User: The target is a cupin domain-containing protein from Psychrobacillus.

Target sequence: MEYELLSPSSGKQMSFFKMIVSPGDGTEDPLMFHGGEECGFMLVGSLRLEIEGEVYFIDEGDSIYFDSSLPHRFTNDGDTNAVAVWTMTHSF

Starting nanobody, numbered sequentially along the chain: QVQLVESGGGLVQAGGSLRLSCAVSGRLSSNAILGWFRQAPGKEREFVATINYSGSTTLYADSVKGRFTISRDTAKNMVFLQMNSLKIEDTALYYCAVKQDGDYPPLILDDEVDYWGQGTQVTVSS

Modelled complex:
């Protein structure tokens, strides 16, 4: 997976990323969870997102929002690159 | 305790390439993030690139995306920065950095870096 940081690198409560996930790629174990909120928008392709055991599929043009303190992971089960923009807040 | 030693800095002409290395001694957690920061004269230290412990996931600053490549050798406990198409604006002191408890994306913004190297100078001339 590859990310590009689009927001300033310091002194901010939010981060904004471009994310590229190759076919069959995704987050590694263990499940992610951290304080804050996450929001994403799919530019190209699809992702399978698991949040607290529930599975969501986000396709090109879809958006998603969730509490990132809930255990979550994502994978690209498709045959092409998945490209999204993604934002997260920082909290403890 | 973790120690970081950077190498590979030097003087290079614009458009040229350099490869920075960081040797890591000591124990890293399995979710550690490793990366590179830089500080130009009169500027704040800024993020360049990071990589997760396994080497599977990378994060780049927009100013270096497509020109710089971060990688690591987990067996030798090293992290590398391949710098291509160097610009005068890339002139800075480059620091290796480690954060022991990372997540996705492998971001080091609001968390204190746990360990810093001493830095290696990169100077890009016209």
């Amino acid at each position: 997976m590859e990310y590009e940081l689009l927001s300033p690198s310091s002194g901010k409560q939010m981060s904004f990323f471009k994310m590229i996930v190759s076919p069959g790629d995704g987050t590694e174990d263990p499940l992610m969870f951290h304080g804050g909120e996450e929001c994403g928008f799919m530019l190209v392709g699809s992702l399978r997102l698991e949040i607290e055991g529930e599975v969501y599929f986000i396709d090109e043009g879809d958006s998603i929002y969730f509490d990132s303190s809930l255990p979550h992971r994502f994978t690209n089960d498709g045959d092409t690159n998945a490209v999204a923009v993604w934002t997260m807040t920082h909290s403890f | 305790q973790v120690q970081l030693v950077e190498s590979g800095g030097g003087l290079v002409q614009a458009g040229g390439s350099l490869r920075l290395s960081c040797a890591v001694s000591g124990r890293l957690s399995s979710n550690a993030i490793l990366g590179w920061f830089r500080q130009a004269p009169g500027k704040e230290r800024e993020f360049v690139a990071t990589i997760n412990y396994s080497g599977s996931t990378t994060l780049y600053a927009d100013s270096v995306k497509g020109r710089f490549t971060i990688s690591r050798d987990t067996a030798k406990n090293m992290v590398f920065l391949q710098m291509n198409s160097l610009k005068i604006e890339d002139t800075a002191l480059y620091y290796c950095a480690v954060k022991q408890d990372g997540d996705y994306p492998p971001l080091i913004l609001d968390d204190e870096v746990d360990y810093w190297g001493q830095g290696t100078q990169v100077t890009v001339s016209s």

Advisor: All structures and binding changes here are computed predictions, not measurements.

User: What is your best estimate of whether D101R, in the binder's CDR3, strengthens, weakens or preserves binding?

Advisor: It preserves binding, by this estimate. Neither aspartate nor arginine keeps a steady contact with the target, which probably explains why reversing the charge matters so little. D101 stays.

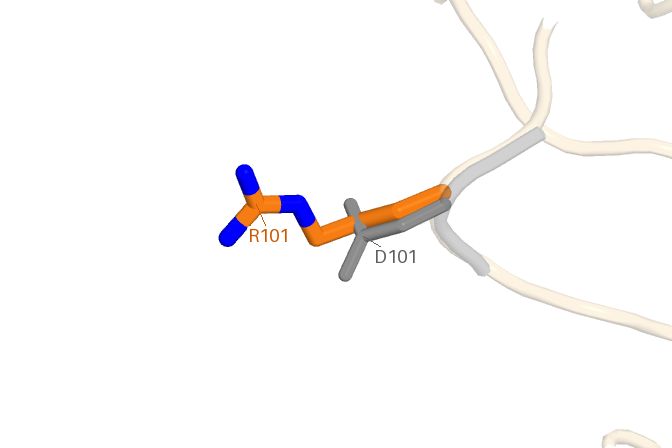
D101R has no target residue near enough to draw; close-ups show old side chains gray, new ones orange and target residues blue. The close-ups each come from a single predicted structure, whose polar contacts are dashed; some don't hold up in repeat predictions, and the text doesn't count them.

User: How does P105L, also in CDR3, stack up against the parent sequence?

Advisor: Far behind it in predicted binding. Proline rests against the target's Y3, F17 and M88, whereas the leucine variant cannot be placed reliably on the target. Proline's compact ring may both fit this hydrophobic patch and hold the loop in shape.

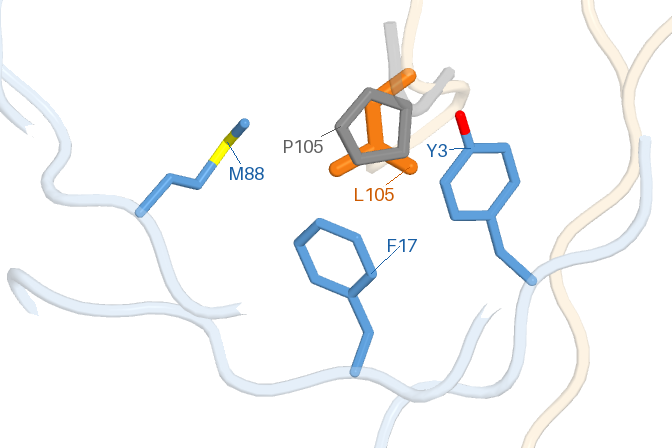
P105L with target residues Y3, F17 and M88.

User: Does L59F, in CDR2, do anything to binding?

Advisor: Yes, it is predicted to weaken it greatly. Both side chains touch the target's Y3, E4, L5 and F17. The binder's L107 gains contact with target L5, but its Y104 loses a hydrogen bond to the backbone of target E28. The bulkier ring may nudge the interface out of position.

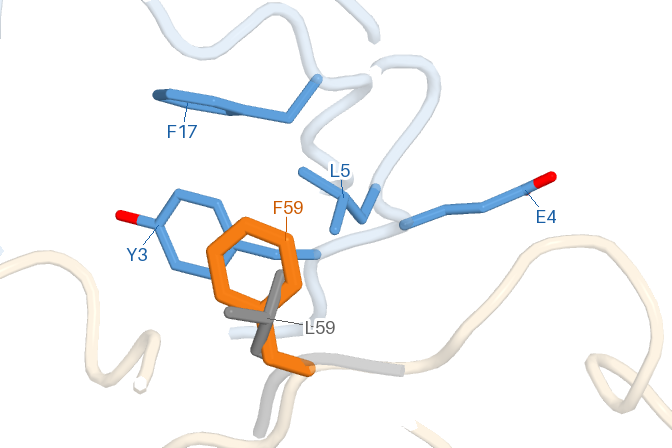
L59F with target residues Y3, E4, L5 and F17.

User: Would you expect N31T, in CDR1, to strengthen, weaken or preserve binding?

Advisor: I'd expect it to preserve binding. Neither small polar residue engages the target consistently, so there seems little to gain or lose. N31 stays.

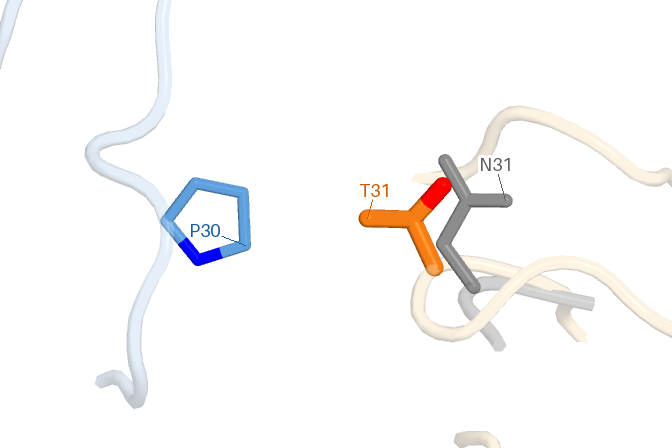
N31T with target residue P30.

User: How does P105I compare with the parent sequence?

Advisor: It is predicted to fall far behind. Proline's fit against target Y3, F17 and M88 gives way to an uncertain binding arrangement. Isoleucine is hydrophobic, like leucine, so that property alone appears insufficient here.

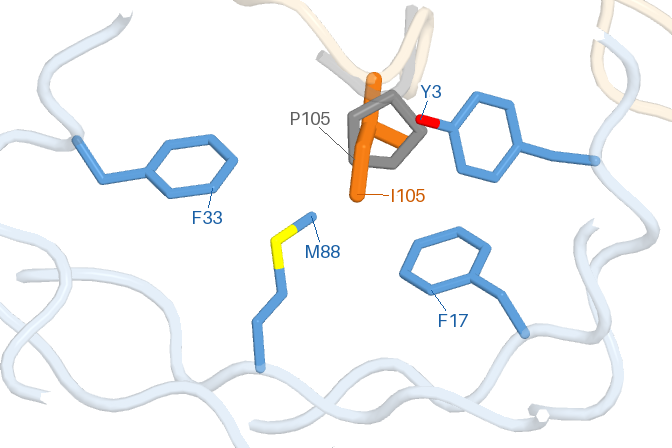
P105I with target residues Y3, F17, F33 and M88.

User: Does Y104V, in CDR3, affect binding at all?

Advisor: Yes, it weakens predicted binding. Tyrosine lies against the target's M1 and T27 and hydrogen-bonds to both the backbone and side chain of E28. Valine, shorter and lacking a hydroxyl, touches only target Y3. The binder's P106 also loses its contact with that residue.

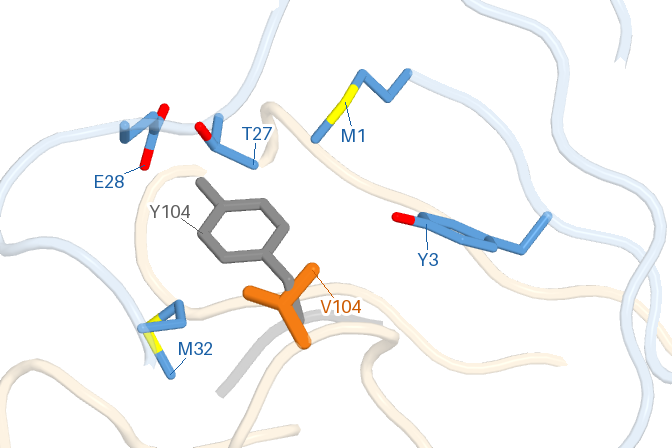
Y104V with target residues M1, Y3, T27, E28 and M32.

User: What's your estimate for P105G: stronger, weaker or unchanged binding?

Advisor: Much weaker, by this estimate, with no dependable placement on the target. Glycine removes the ring that meets target Y3, F17 and M88 and frees the backbone. Either change could be responsible.

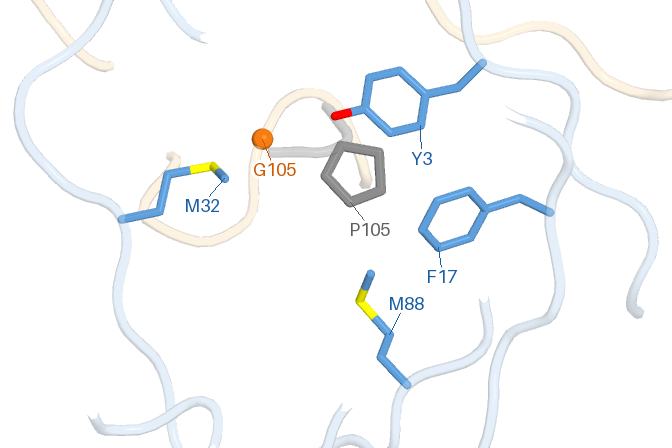
P105G with target residues Y3, F17, M32 and M88.

User: Where does D111N, in CDR3, stand against the parent sequence?

Advisor: Roughly level in the predictions. Neither residue makes a lasting target contact, so the negative charge looks dispensable. The parent sequence is still the starting nanobody.

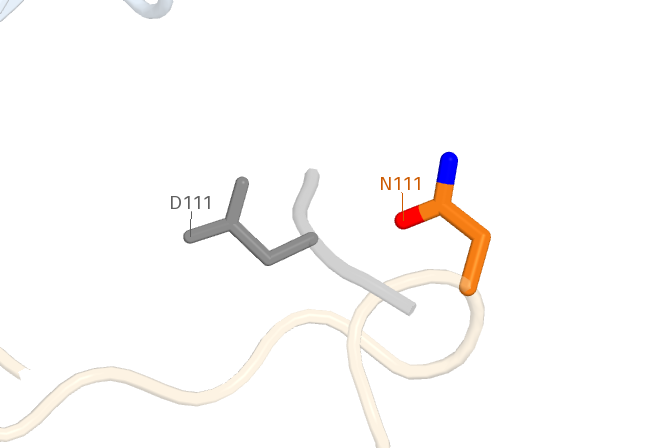
D111N, with the old binder laid onto the new pose and no target residue near enough to draw.

User: Does Y104I change binding?

Advisor: Yes, it weakens it sharply in the model. Isoleucine touches target M1 and Y3 but gives up tyrosine's contact with T27 and its hydrogen bonds to E28. As with valine, nonpolar contact seems a poor substitute, though the contacts don't explain why isoleucine fares worse.

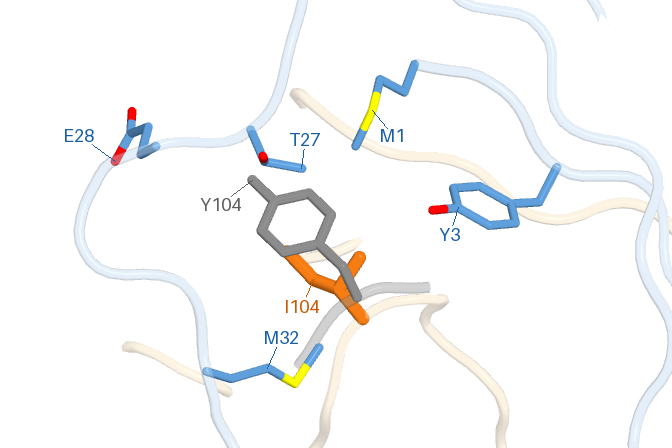
Y104I with target residues M1, Y3, T27, E28 and M32.

User: Is L107I, in CDR3, likely to strengthen, weaken or preserve binding?

Advisor: It is predicted to weaken it. Leucine only grazes the target's S15, F17 and H90, while isoleucine sits more firmly against F17 and H90. However, the binder's Y104 loses its hydrogen bond to the backbone of target E28. Branching nearer the backbone may shift the loop.

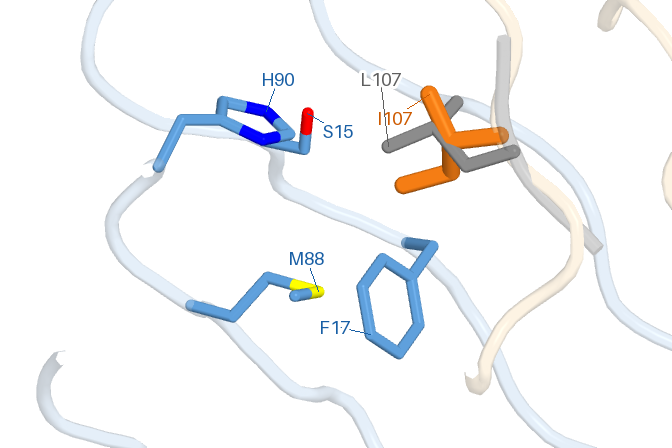
L107I with target residues S15, F17, M88 and H90.

User: How does S56K, in CDR2, measure up against the parent sequence?

Advisor: Ahead of it in predicted binding. The backbone hydrogen bond with target M1 survives. Serine's hydrogen bond to target E28 goes, but the binder's N52 forms one instead. Lysine's positive charge may suit the nearby glutamate, although no salt bridge appears. This variant becomes the parent sequence.

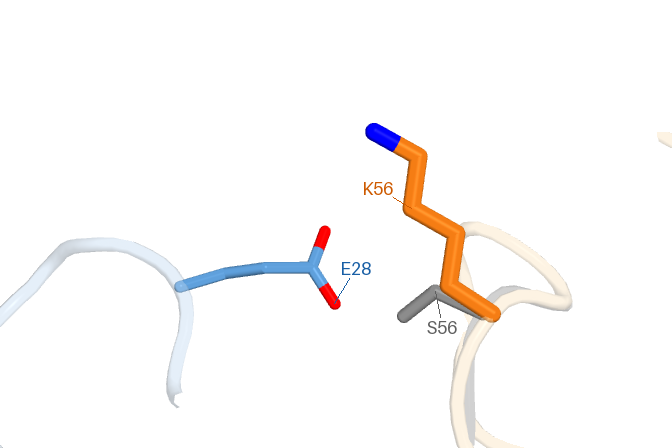
S56K with target residue E28.

User: Does D103Y, in CDR3, make any difference to binding?

Advisor: Yes, it strengthens predicted binding. In the parent sequence, aspartate touches only target H34, while tyrosine spans M32, H34 and M88. A broad aromatic ring plausibly suits those methionines better than a short, charged group.

The binder's D101 also gains contact with target M32, and its L107 with target F17. Binder Y104 loses its hydrogen bond to the side chain of target E28 but keeps the backbone one. D103Y joins S56K in the parent sequence.

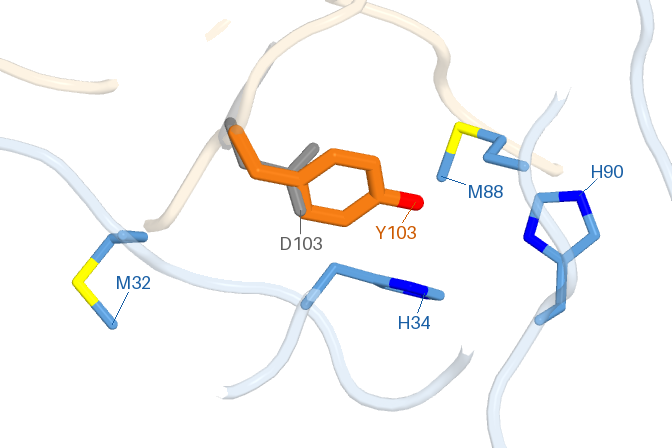
D103Y with target residues M32, H34, M88 and H90.

User: By your estimate, does Y103R strengthen, weaken or preserve binding?

Advisor: It weakens it, by this estimate. Arginine keeps target H34 but loses M32 and M88, and a new contact between the binder's framework F47 and target S9 does not compensate. Both charges have now fared worse than tyrosine, suggesting a preference for an uncharged ring. Y103 stays.

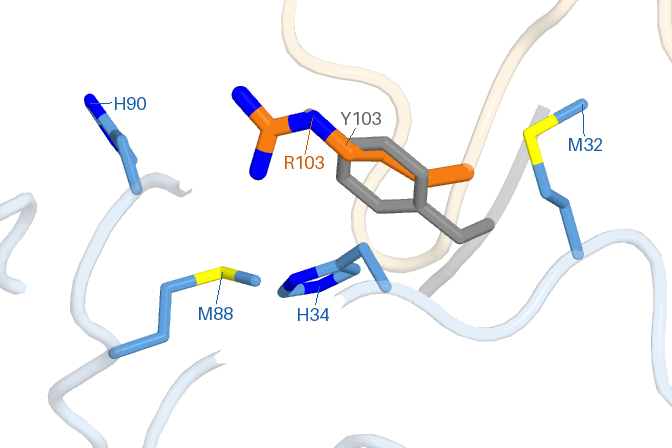
Y103R with target residues M32, H34, M88 and H90.

User: How does P105G stack up now that the parent sequence carries K56 and Y103?

Advisor: Far behind it, the model predicts. Without proline against target Y3, F17 and M88, the binder again has no reliable position. The earlier gains apparently cannot offset that loss.

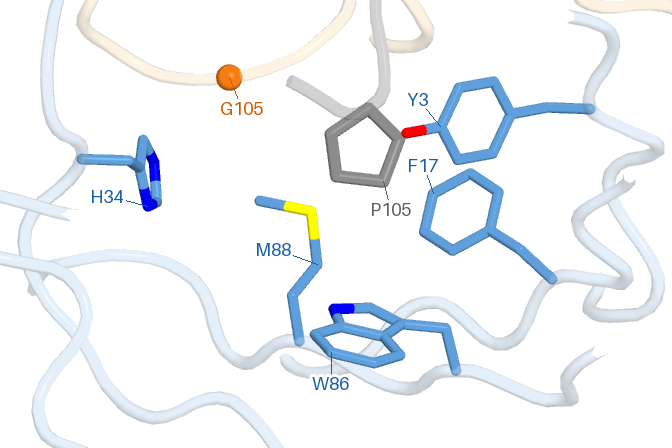
P105G, laid onto the earlier design's pose, with target residues Y3, F17, H34, W86 and M88.

User: Does L107W do anything to binding?

Advisor: Yes, it lowers predicted binding. Leucine touches target F17, and tryptophan adds L5 and S9. Elsewhere, the binder's D101 and Y103 both lose target M32, while its Y104 trades target L31 for M32. As with isoleucine, extra local contact seems to come at the expense of the rest of CDR3.

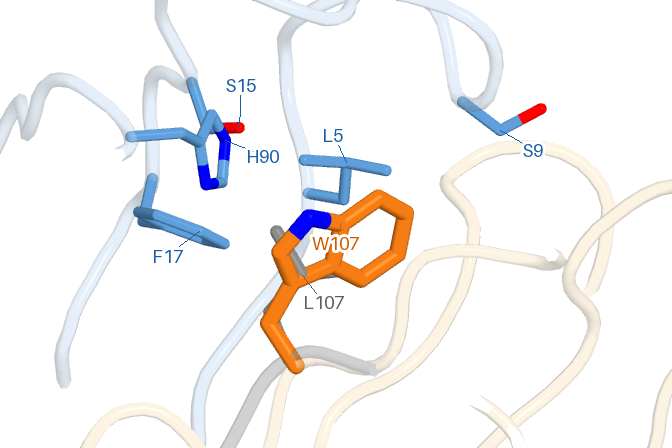
L107W with target residues L5, S9, S15, F17 and H90.

User: Would you estimate that Y104G strengthens, weakens or preserves binding?

Advisor: It greatly weakens predicted binding. Tyrosine contacts target M1, T27 and L31 and hydrogen-bonds to E28's backbone, whereas glycine merely brushes M32. The binder's D101 and Y103 lose target M32, although its L107 and L109 reach target L5 and S9, respectively. Tyrosine probably helps position the whole loop.

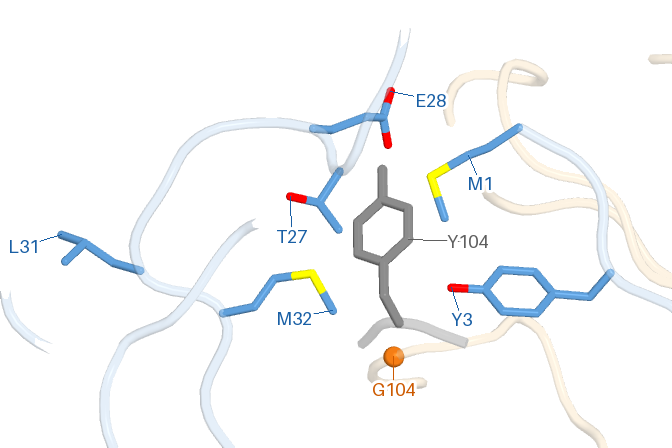
Y104G with target residues M1, Y3, T27, E28, L31 and M32.

User: Which design comes out best overall?

Advisor: The one carrying S56K and D103Y. It is predicted to bind far better than the starting nanobody, with a confidently modelled interface.

Final sequence: QVQLVESGGGLVQAGGSLRLSCAVSGRLSSNAILGWFRQAPGKEREFVATINYSGKTTLYADSVKGRFTISRDTAKNMVFLQMNSLKIEDTALYYCAVKQDGYYPPLILDDEVDYWGQGTQVTVSS

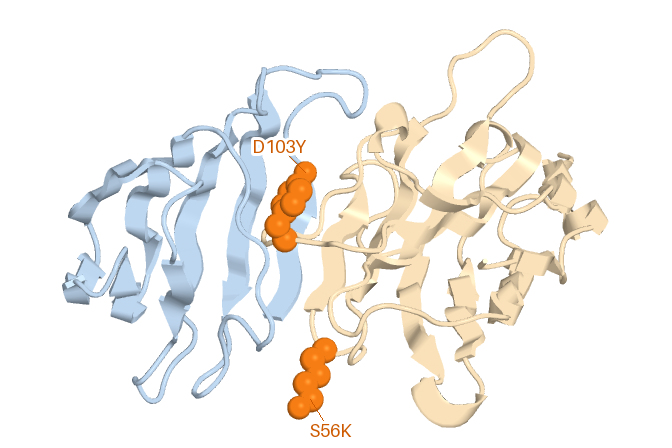
The final complex, with the target pale blue, the binder pale orange and side chains that differ from the start as orange spheres.

User: What does this target want from a binder?

Advisor: The predictions favor a binder whose K56, T58 and Y60 pair backbone to backbone with the target strand at M1, Y3 and L5. Along that stretch, binder position 59 prefers leucine to the larger phenylalanine. Around target E28, they favor lysine at 56, with the binder's N52 and S54 supplying hydrogen bonds.

In CDR3, they favor tyrosine at 103 to cover target M32, H34 and M88, tyrosine at 104 to reach the backbone of target E28, and proline at 105 against target Y3, F17 and M88. Leucine is the best residue tried at 107, beside target F17.

They argue against charge at binder position 103, aliphatic residues or glycine at 104, replacing P105, and gaining contacts at 107 while disturbing the rest of the loop. The mutations tried at 31, 101 and 111 make little predicted difference in the starting nanobody.